# Side-chain substitutions in a minibinder for a Polaribacter DUF4252 protein

The target is a DUF4252 domain-containing protein from Polaribacter.

Target sequence: MKNIRLVLVLLFLGLNAYSQDRGKKENLFEMQKVKVIIDIDKNVFTNVYANMYVSKKPNALVVALFLPISYNQQKLKLDALFVSKKMKIKGEKMIRGKKVLFMKGTINKEGIDFIKEVYYLKYNKKTSIELTIMLDINADAKYKKMINEIVYSVIEKN

Starting minibinder: MEEMIELIAIAAGFVNAAFPKPERRLLILLLLQGYIERMPEEKREEFYEIFEEELEEFEEEMEEEE

In silico complex, binder last:
Amino acid sequence: MKNIRLVLVLLFLGLNAYSQDRGKKENLFEMQKVKVIIDIDKNVFTNVYANMYVSKKPNALVVALFLPISYNQQKLKLDALFVSKKMKIKGEKMIRGKKVLFMKGTINKEGIDFIKEVYYLKYNKKTSIELTIMLDINADAKYKKMINEIVYSVIEKN
Amino acid sequence: MEEMIELIAIAAGFVNAAFPKPERRLLILLLLQGYIERMPEEKREEFYEIFEEELEEFEEEMEEEE
Repeated sequence: MKNIRLVLVLLFLGLNAYSQDRGKKENLFEMQKVKVIIDIDKNVFTNVYANMYVSKKPNALVVALFLPISYNQQKLKLDALFVSKKMKIKGEKMIRGKKVLFMKGTINKEGIDFIKEVYYLKYNKKTSIELTIMLDINADAKYKKMINEIVYSVIEKN
Repeated sequence: MEEMIELIAIAAGFVNAAFPKPERRLLILLLLQGYIERMPEEKREEFYEIFEEELEEFEEEMEEEE
């Protein structure tokens, strides 16, 4: 029960640090209820809501967002996204016969360093998927392989 | 239940650390919705009122950036 109170306080504080920006709440939020097709080991990752998956062992996050921005529009914005997301490497490459944009970097969360990877893939003419991966930089190498398989599955099957 | 709430909190920590403001707000709202769906119905109405106002403001912001 103490954890419920703590979660409420943390989430409430996150809402209170709310943006001055405005967006169309109904369409964007409802878009996230569409499930991405993903091959992810449910013994390792837990789906907490929408396309958000978390693991404690390894310490990791997998998030997919549906964005009302085409792949080509994402490509035009890649340099700005690279800077704003503070990534280290960016590019476009072919994975399993499909073009994807990628960015890679590291991030520190509460004293722990994580590998961070972001991929953009075409979903349809007006919609792209943003796939974000975070993995403890010290995680066993088998989990890096697992993460790659997750990424490939999303690219191939959506 | 207690494990799922812990996982939601862990996800919120990742989101706060890793995502820029517009995406962070969307993801936090999604996590709050997941938490609300797991609570008793009488408490849901209270949270929905707060939640809807914040979500509406966020969606208006994303529309302008389009």

Every structure and binding verdict here comes from computer prediction rather than measurement.

## Round 1: Ala18Leu/Glu60Lys/Glu61Lys

How does the starting binder respond to these substitutions?

Prediction: A large loss in silico. Ala18, at the end of binder helix 1, touches target Met134 and makes a backbone hydrogen bond to target Lys116. Leucine keeps only the Met134 contact, the binder shifts, and its Phe14 leaves target Asn59. The larger side chain may disturb the fit, although the two charge reversals, which make no steady contact, could contribute. The start remains the running best.

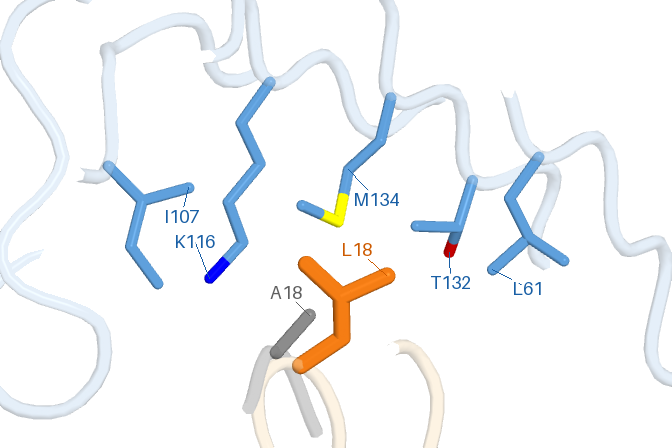
Ala18Leu near target Lys116 and Met134, with the old side chain gray, the new one orange and target residues blue. Dashes in these pictures mark polar contacts in a single prediction; only those that persist from model to model count as bonds in the text.

## Round 2: Gly13Ser/Gln33Glu/Met62Tyr

What follows from one substitution in each binder helix?

Prediction: The variant outperforms the start in silico and becomes the running best. Gly13 only grazes target Lys109, whereas serine hydrogen-bonds to both Lys109 and Glu110. Binder Glu33 still rests against target Phe29 and Tyr49, adding a hydrogen bond to Tyr49 and a salt bridge to target Lys33. Tyr62, like methionine, has no steady contact. The pose shifts, and the new polar pairings plausibly explain the gain.

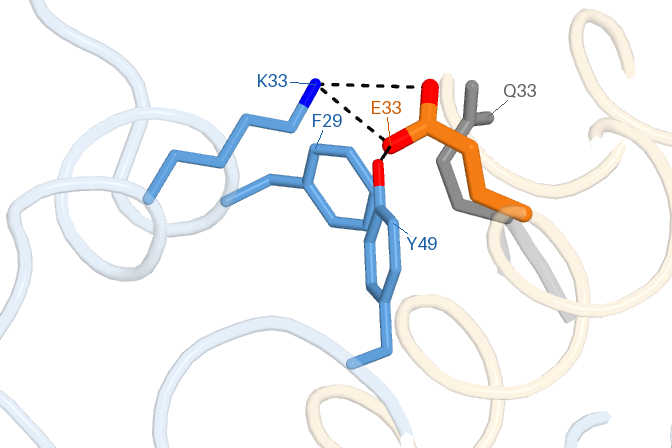
Gln33Glu beside target Phe29, Lys33 and Tyr49.

## Round 3: Glu33Lys/Phe51Tyr/Glu54Val

How does the binder fare with position 33 made positive and helix 3 altered?

Prediction: This set is predicted to be harmful and is dropped. The new lysine still touches target Phe29 and Tyr49 but gives up the salt bridge and hydrogen bond, suggesting that an acid suits this spot. Binder positions 51 and 54 have no steady contact before or after. The pose shifts, bringing binder Leu7 against target Val54.

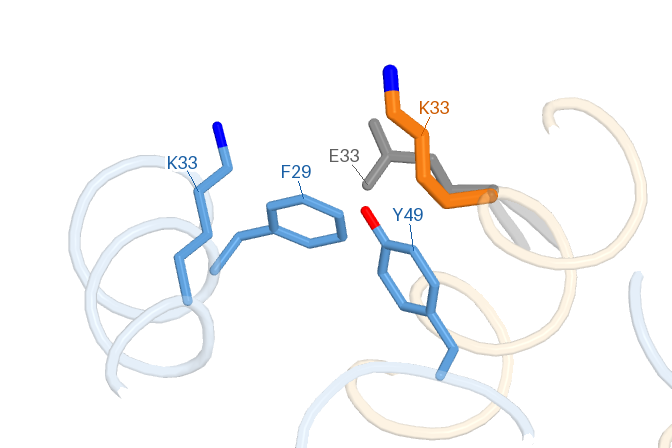
Glu33Lys with target Phe29, Lys33 and Tyr49.

## Round 4: Ala12Pro/Leu32Ala/Arg38Met

What do these substitutions in binder helices 1 and 2 do?

Prediction: They bring a large predicted loss, with no reliable placement of the binder, and are discarded. Arg38 hydrogen-bonds to the backbone of target Val48, which methionine's side chain cannot do. Ala12 and Leu32 lack steady target contacts, but proline can break a helix and alanine may leave a hole in the binder's core.

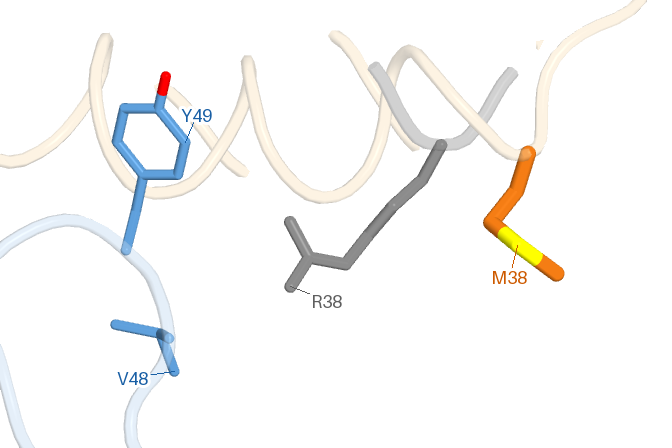
Arg38Met, overlaid on the earlier design's pose, near target Val48 and Tyr49.

## Round 5: Glu37Lys/Tyr62Met/Glu64Lys

How do two charge reversals and a return to Met62 compare with the running best?

Prediction: They are predicted to be harmless but offer no gain, so they are not kept. Binder Glu37 lies against target Tyr49 and hydrogen-bonds to it. Lysine keeps a hydrogen bond there while approaching the like charge of target Lys33, apparently at little cost. Positions 62 and 64 make no steady contact, and the result suggests Tyr62 mattered little in round 2.

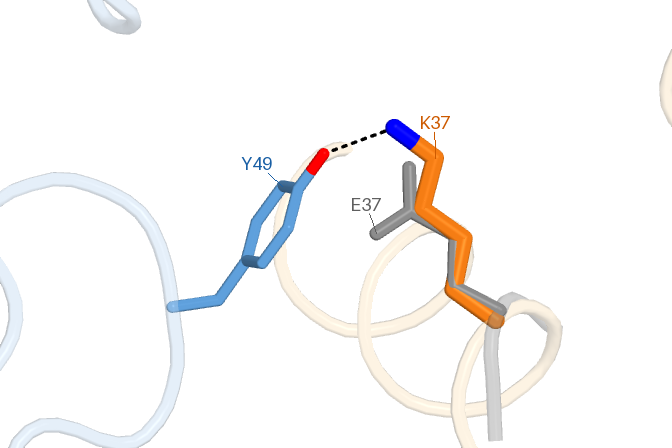
Glu37Lys next to target Tyr49.

## Round 6: Ile5Lys/Leu7Asn/Phe47Tyr

What happens when three hydrophobic binder residues become more polar?

Prediction: A predicted gain makes this the running best. Leu7 in helix 1 touches target Thr46 and Lys56, while the more compact asparagine meets target Val54 instead. Positions 5 and 47 have no steady contact either way. Binder Ala11 now reaches target Val48, and binder Phe58 reaches target Leu28. Slightly closer seating may be the reason, though no substitution can take sole credit.

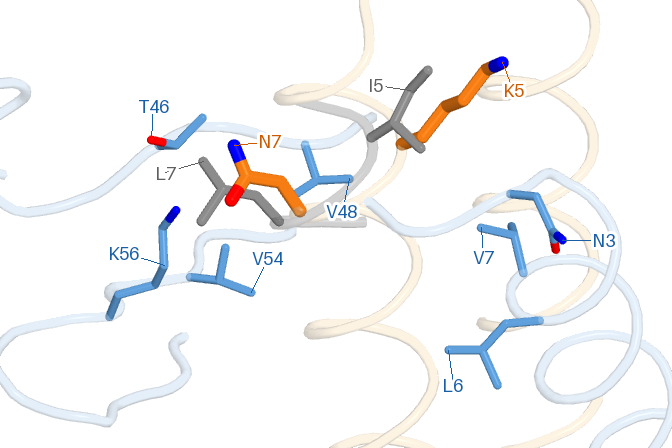
Leu7Asn and Ile5Lys, with target residues including Thr46, Val48, Val54 and Lys56.

## Round 7: Ala18Tyr/Met39Gln/Glu63Tyr

How does the binder do with two new tyrosines and a glutamine in a loop?

Prediction: It underperforms in silico, and the running best stands. Tyr18 keeps alanine's partners, target Lys116 and Met134, and adds Ile107 and Thr132. Binder position 63 trades target Lys25 for a hydrogen bond to the Glu26 backbone, while position 39 has no steady contact. The pose shifts: binder Glu45 reaches target Lys2, but Ala11 leaves target Val48 and Ser13 loses target Glu110. As with leucine, bulk at 18 may unseat helix 1.

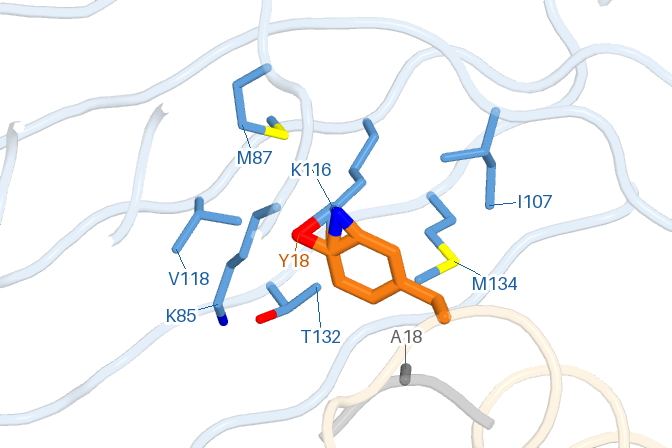
Ala18Tyr among target Ile107, Lys116, Thr132 and Met134.

## Round 8: Ala9Glu/Tyr62Met/Glu64Lys

What is the effect of pairing an acid in helix 1 with these helix 3 substitutions?

Prediction: Predicted binding is essentially unchanged, and none is adopted. Binder Tyr62 now rests on target Leu28, which methionine only brushes, so that contact seems dispensable. Positions 9 and 64 have no steady target partners and appear to tolerate the altered charges.

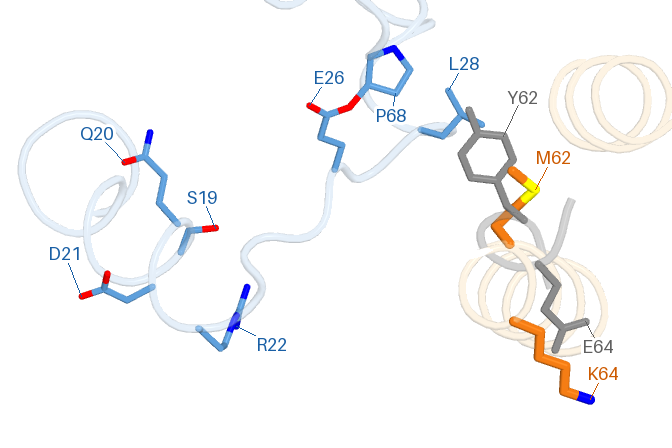
Tyr62Met and Glu64Lys, with target residues including Glu26, Leu28 and Pro68.

## Round 9: Phe14Ile/Leu27His/Glu63Arg

Where does this trio, spread over the binder's helices, leave the design?

Prediction: It is predicted to be very harmful, yields no trustworthy pose and is set aside. Binder Phe14 sits among target Asn59, Ala60, Leu61, Lys109, Phe114 and Met134, a pocket that isoleucine may underfill. Histidine brings polarity where binder Leu27 covers hydrophobic target Met52, Val63 and Leu65. Arginine replaces an acid that touches target Lys25. Any of these could contribute.

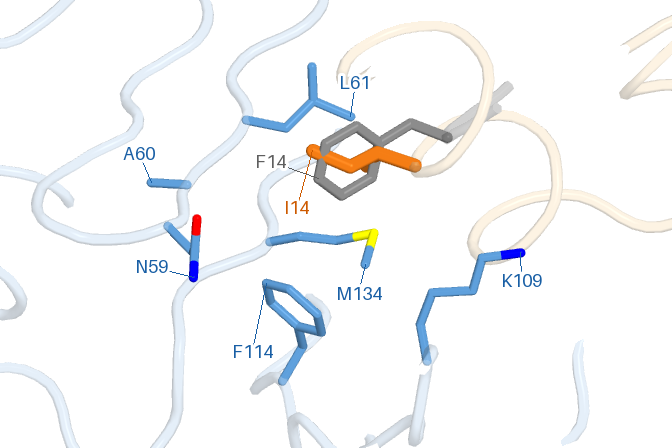
Phe14Ile with target Asn59, Ala60, Leu61, Lys109, Phe114 and Met134.

## Round 10: Phe19Leu/Leu29Tyr/Glu65Asp

What if the binder gives up an aromatic ring in its first loop, gains one in helix 2 and shortens an acid?

Prediction: The variant falls far behind in silico, with its placement uncertain, and is not kept. Binder Phe19 lies on the target's strands at Val63 and Thr132, where leucine would offer less flat surface. Binder Leu29 touches target Phe29, and tyrosine might crowd it. Glu65 has no steady contact.

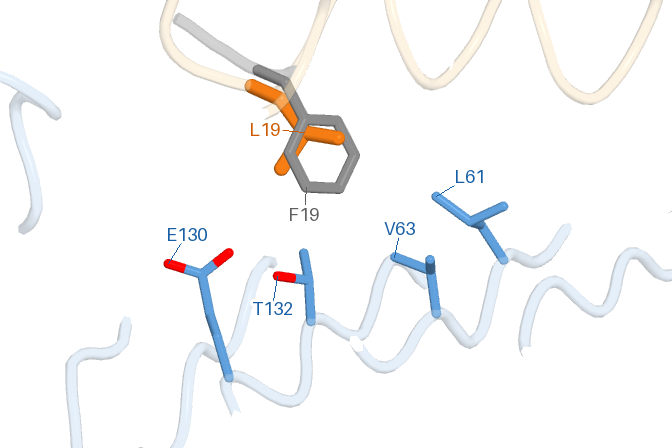
Phe19Leu near target Leu61, Val63, Glu130 and Thr132.

## Round 11: Glu23Asp/Ile28Val/Glu54Tyr

How do two shorter side chains in helix 2 and a tyrosine in helix 3 perform?

Prediction: The result is a predicted loss, so the running best stays. Binder Asp23 remains against target Leu65 and near the like-charged Glu130, but loses glutamate's salt bridge to target Lys85, probably for lack of reach. Binder Val28 gains target Leu10, and Tyr54 gains target Leu11 and Leu15. These additions evidently do not compensate, and binder Leu31 also leaves target Val48.

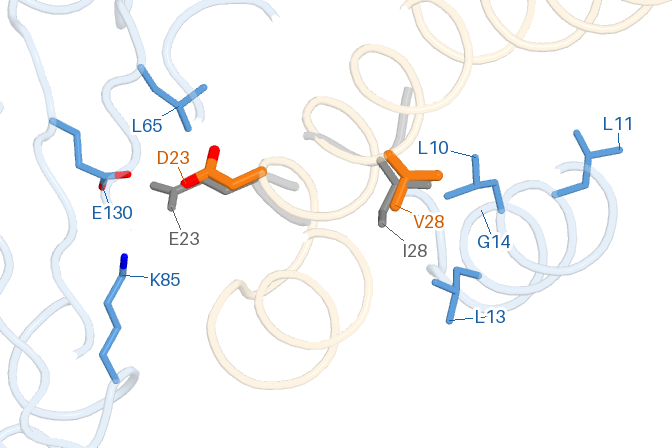
Glu23Asp and Ile28Val, with target Leu10, Leu65, Lys85 and Glu130.

## Round 12: Phe14Tyr/Phe58Val/Glu59Lys

What comes of adding a hydroxyl at binder position 14 alongside two helix 3 substitutions?

Prediction: The combination underperforms in silico and is dropped. Tyr14 stays in its pocket, hydrogen-bonds to target Asn59 and reaches target Val54. However, the pose shifts, binder Ile8 and Ala11 leave target Val48, and Ser13 loses target Glu110. Binder Val58 gives up target Leu28, while position 59 brushes target Asn27 instead of Phe29. Accommodating the hydroxyl may displace helix 1, though the lost ring at 58 could also matter.

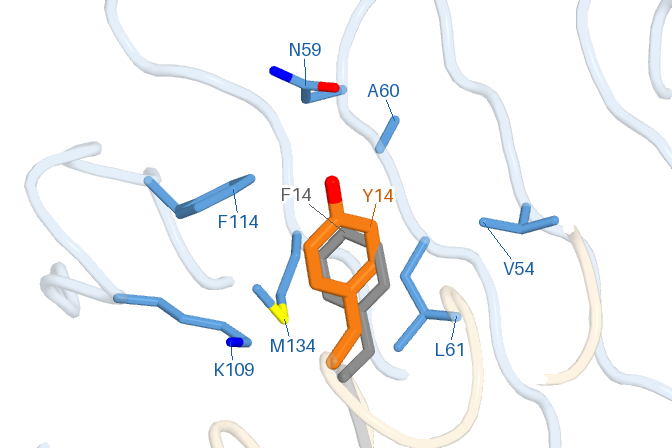
Phe14Tyr among target Val54, Asn59, Leu61, Lys109, Phe114 and Met134.

## Round 13: Val15Gln/Leu31Arg/Glu57Asp

How does the binder take two hydrophobic-to-polar substitutions and a shorter acid?

Prediction: A large predicted loss leaves no dependable pose, and the running best holds. Binder Leu31 covers target Val48 and Met52, and binder Val15 grazes the same methionine. Burying arginine and glutamine against this nonpolar patch would probably be costly. Glu57 has no steady target contact.

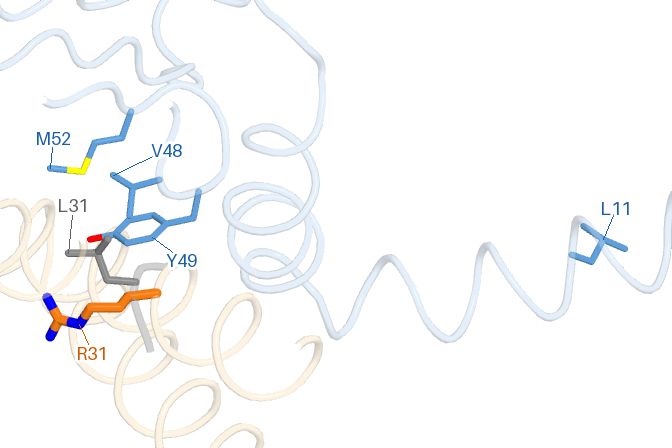
Leu31Arg near target Val48, Tyr49 and Met52.

## Round 14: Glu6Tyr/Phe19Met/Glu60Ser

What results from replacing two binder acids and putting methionine at 19?

Prediction: The set is predicted to be strongly harmful and is discarded. Tyr6 still touches target Lys56 but cannot form glutamate's salt bridge. Binder Met19 keeps target Val63 and Thr132, and position 60 has no steady contact. The contacts only partly explain so large a drop. Together with round 10, it hints that position 19 prefers a rigid ring.

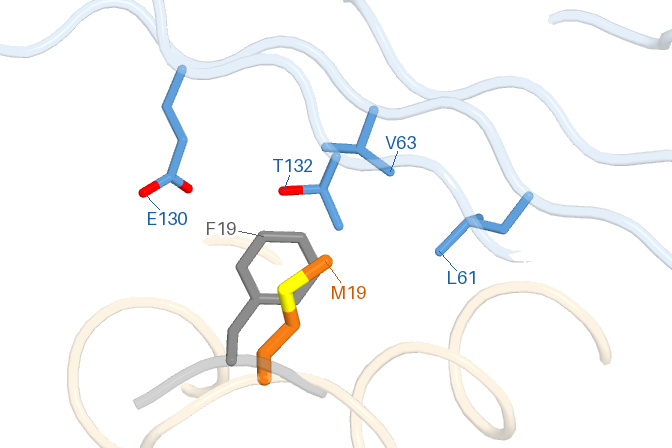
Phe19Met beside target Val63 and Thr132.

## Round 15: Glu2Ser/Glu23Gln/Leu31Pro

How do two neutralized acids and a proline in binder helix 2 compare with the running best?

Prediction: They underperform badly in silico, produce no credible pose and are not retained. Glutamine cannot supply binder Glu23's salt bridge to target Lys85. Proline may kink the helix and, like arginine, would remove Leu31's hydrophobic fit against target Val48 and Met52. Binder Glu2 has no steady contact to lose.

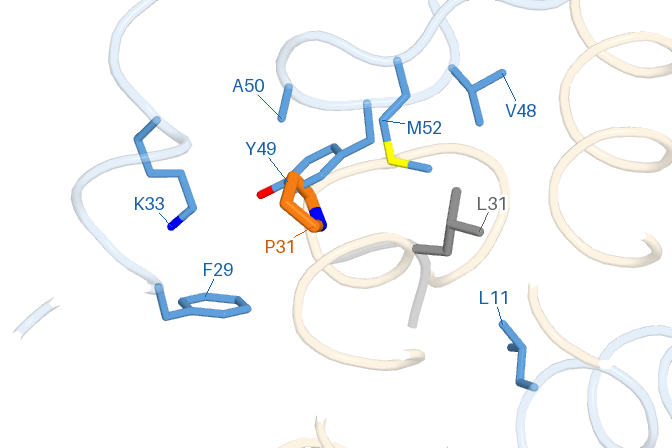
Leu31Pro, overlaid on the earlier design's pose, near target Val48, Tyr49 and Met52.

## Round 16: Lys5Ile/Lys21Leu/Ile28Leu

What happens when two binder lysines turn hydrophobic and an isoleucine becomes leucine?

Prediction: The exchange is predicted to be harmless, with no advantage, and the running best stays. None of these positions makes steady target contact before or after, although the pose shifts. Restoring Ile5 without penalty suggests that Lys5 did not drive the gain in round 6.

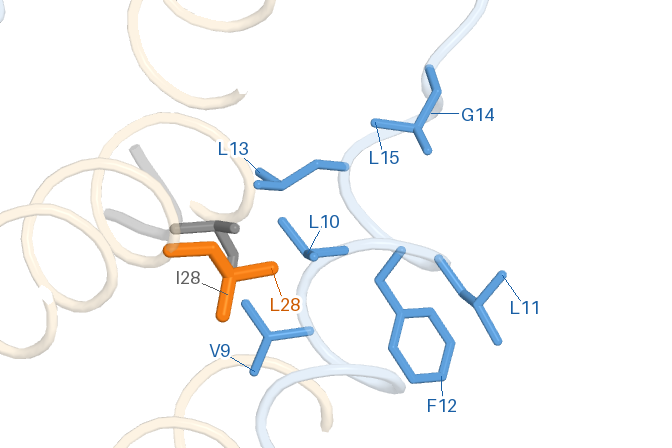
Ile28Leu with the target stretch from Val9 to Leu15.

## The resulting design

The best design overall comes from round 6 and carries Ile5Lys/Leu7Asn/Gly13Ser/Gln33Glu/Phe47Tyr/Met62Tyr. It outperforms the start in silico, and its interface is predicted with confidence.

Final minibinder: MEEMKENIAIAASFVNAAFPKPERRLLILLLLEGYIERMPEEKREEYYEIFEEELEEFEEEYEEEE

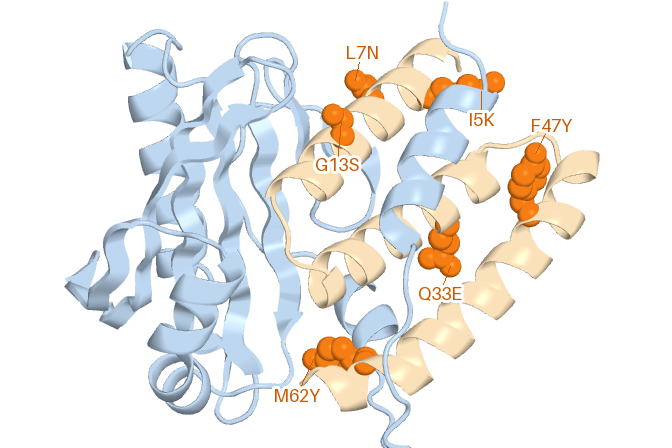
The whole final complex, with the target pale blue, the binder pale orange and side chains that differ from the start as orange spheres.

## What this target wants from a binder

Because substitutions come in groups, each positional preference is an inference. The predictions favor a hydrophobic center on the target's strands: binder Phe14 in the pocket by target Leu61, Phe114 and Met134, binder Phe19 on target Val63 and Thr132, and leucines at 27 and 31 around target Met52. Binder Leu26 and Leu30, never varied, extend this surface to target Phe29. Helix 1 appears to sit best with a small alanine at 18 and a compact residue such as asparagine at 7.

Around that center, the predictions favor matched polar partners: binder glutamates at 6, 23 and 33 facing target Lys56, Lys85 and Lys33, respectively, and binder Ser13 bonding to target Lys109 and Glu110. Binder positions 5, 9, 21, 37, 62 and 64 tolerate the alternatives tried.

The predictions disfavor helix prolines, polar residues on the hydrophobic patch, replacement of either central phenylalanine and loss of those salt bridges. They also warn against larger side chains that gain local contacts while helix 1 loses its hold elsewhere.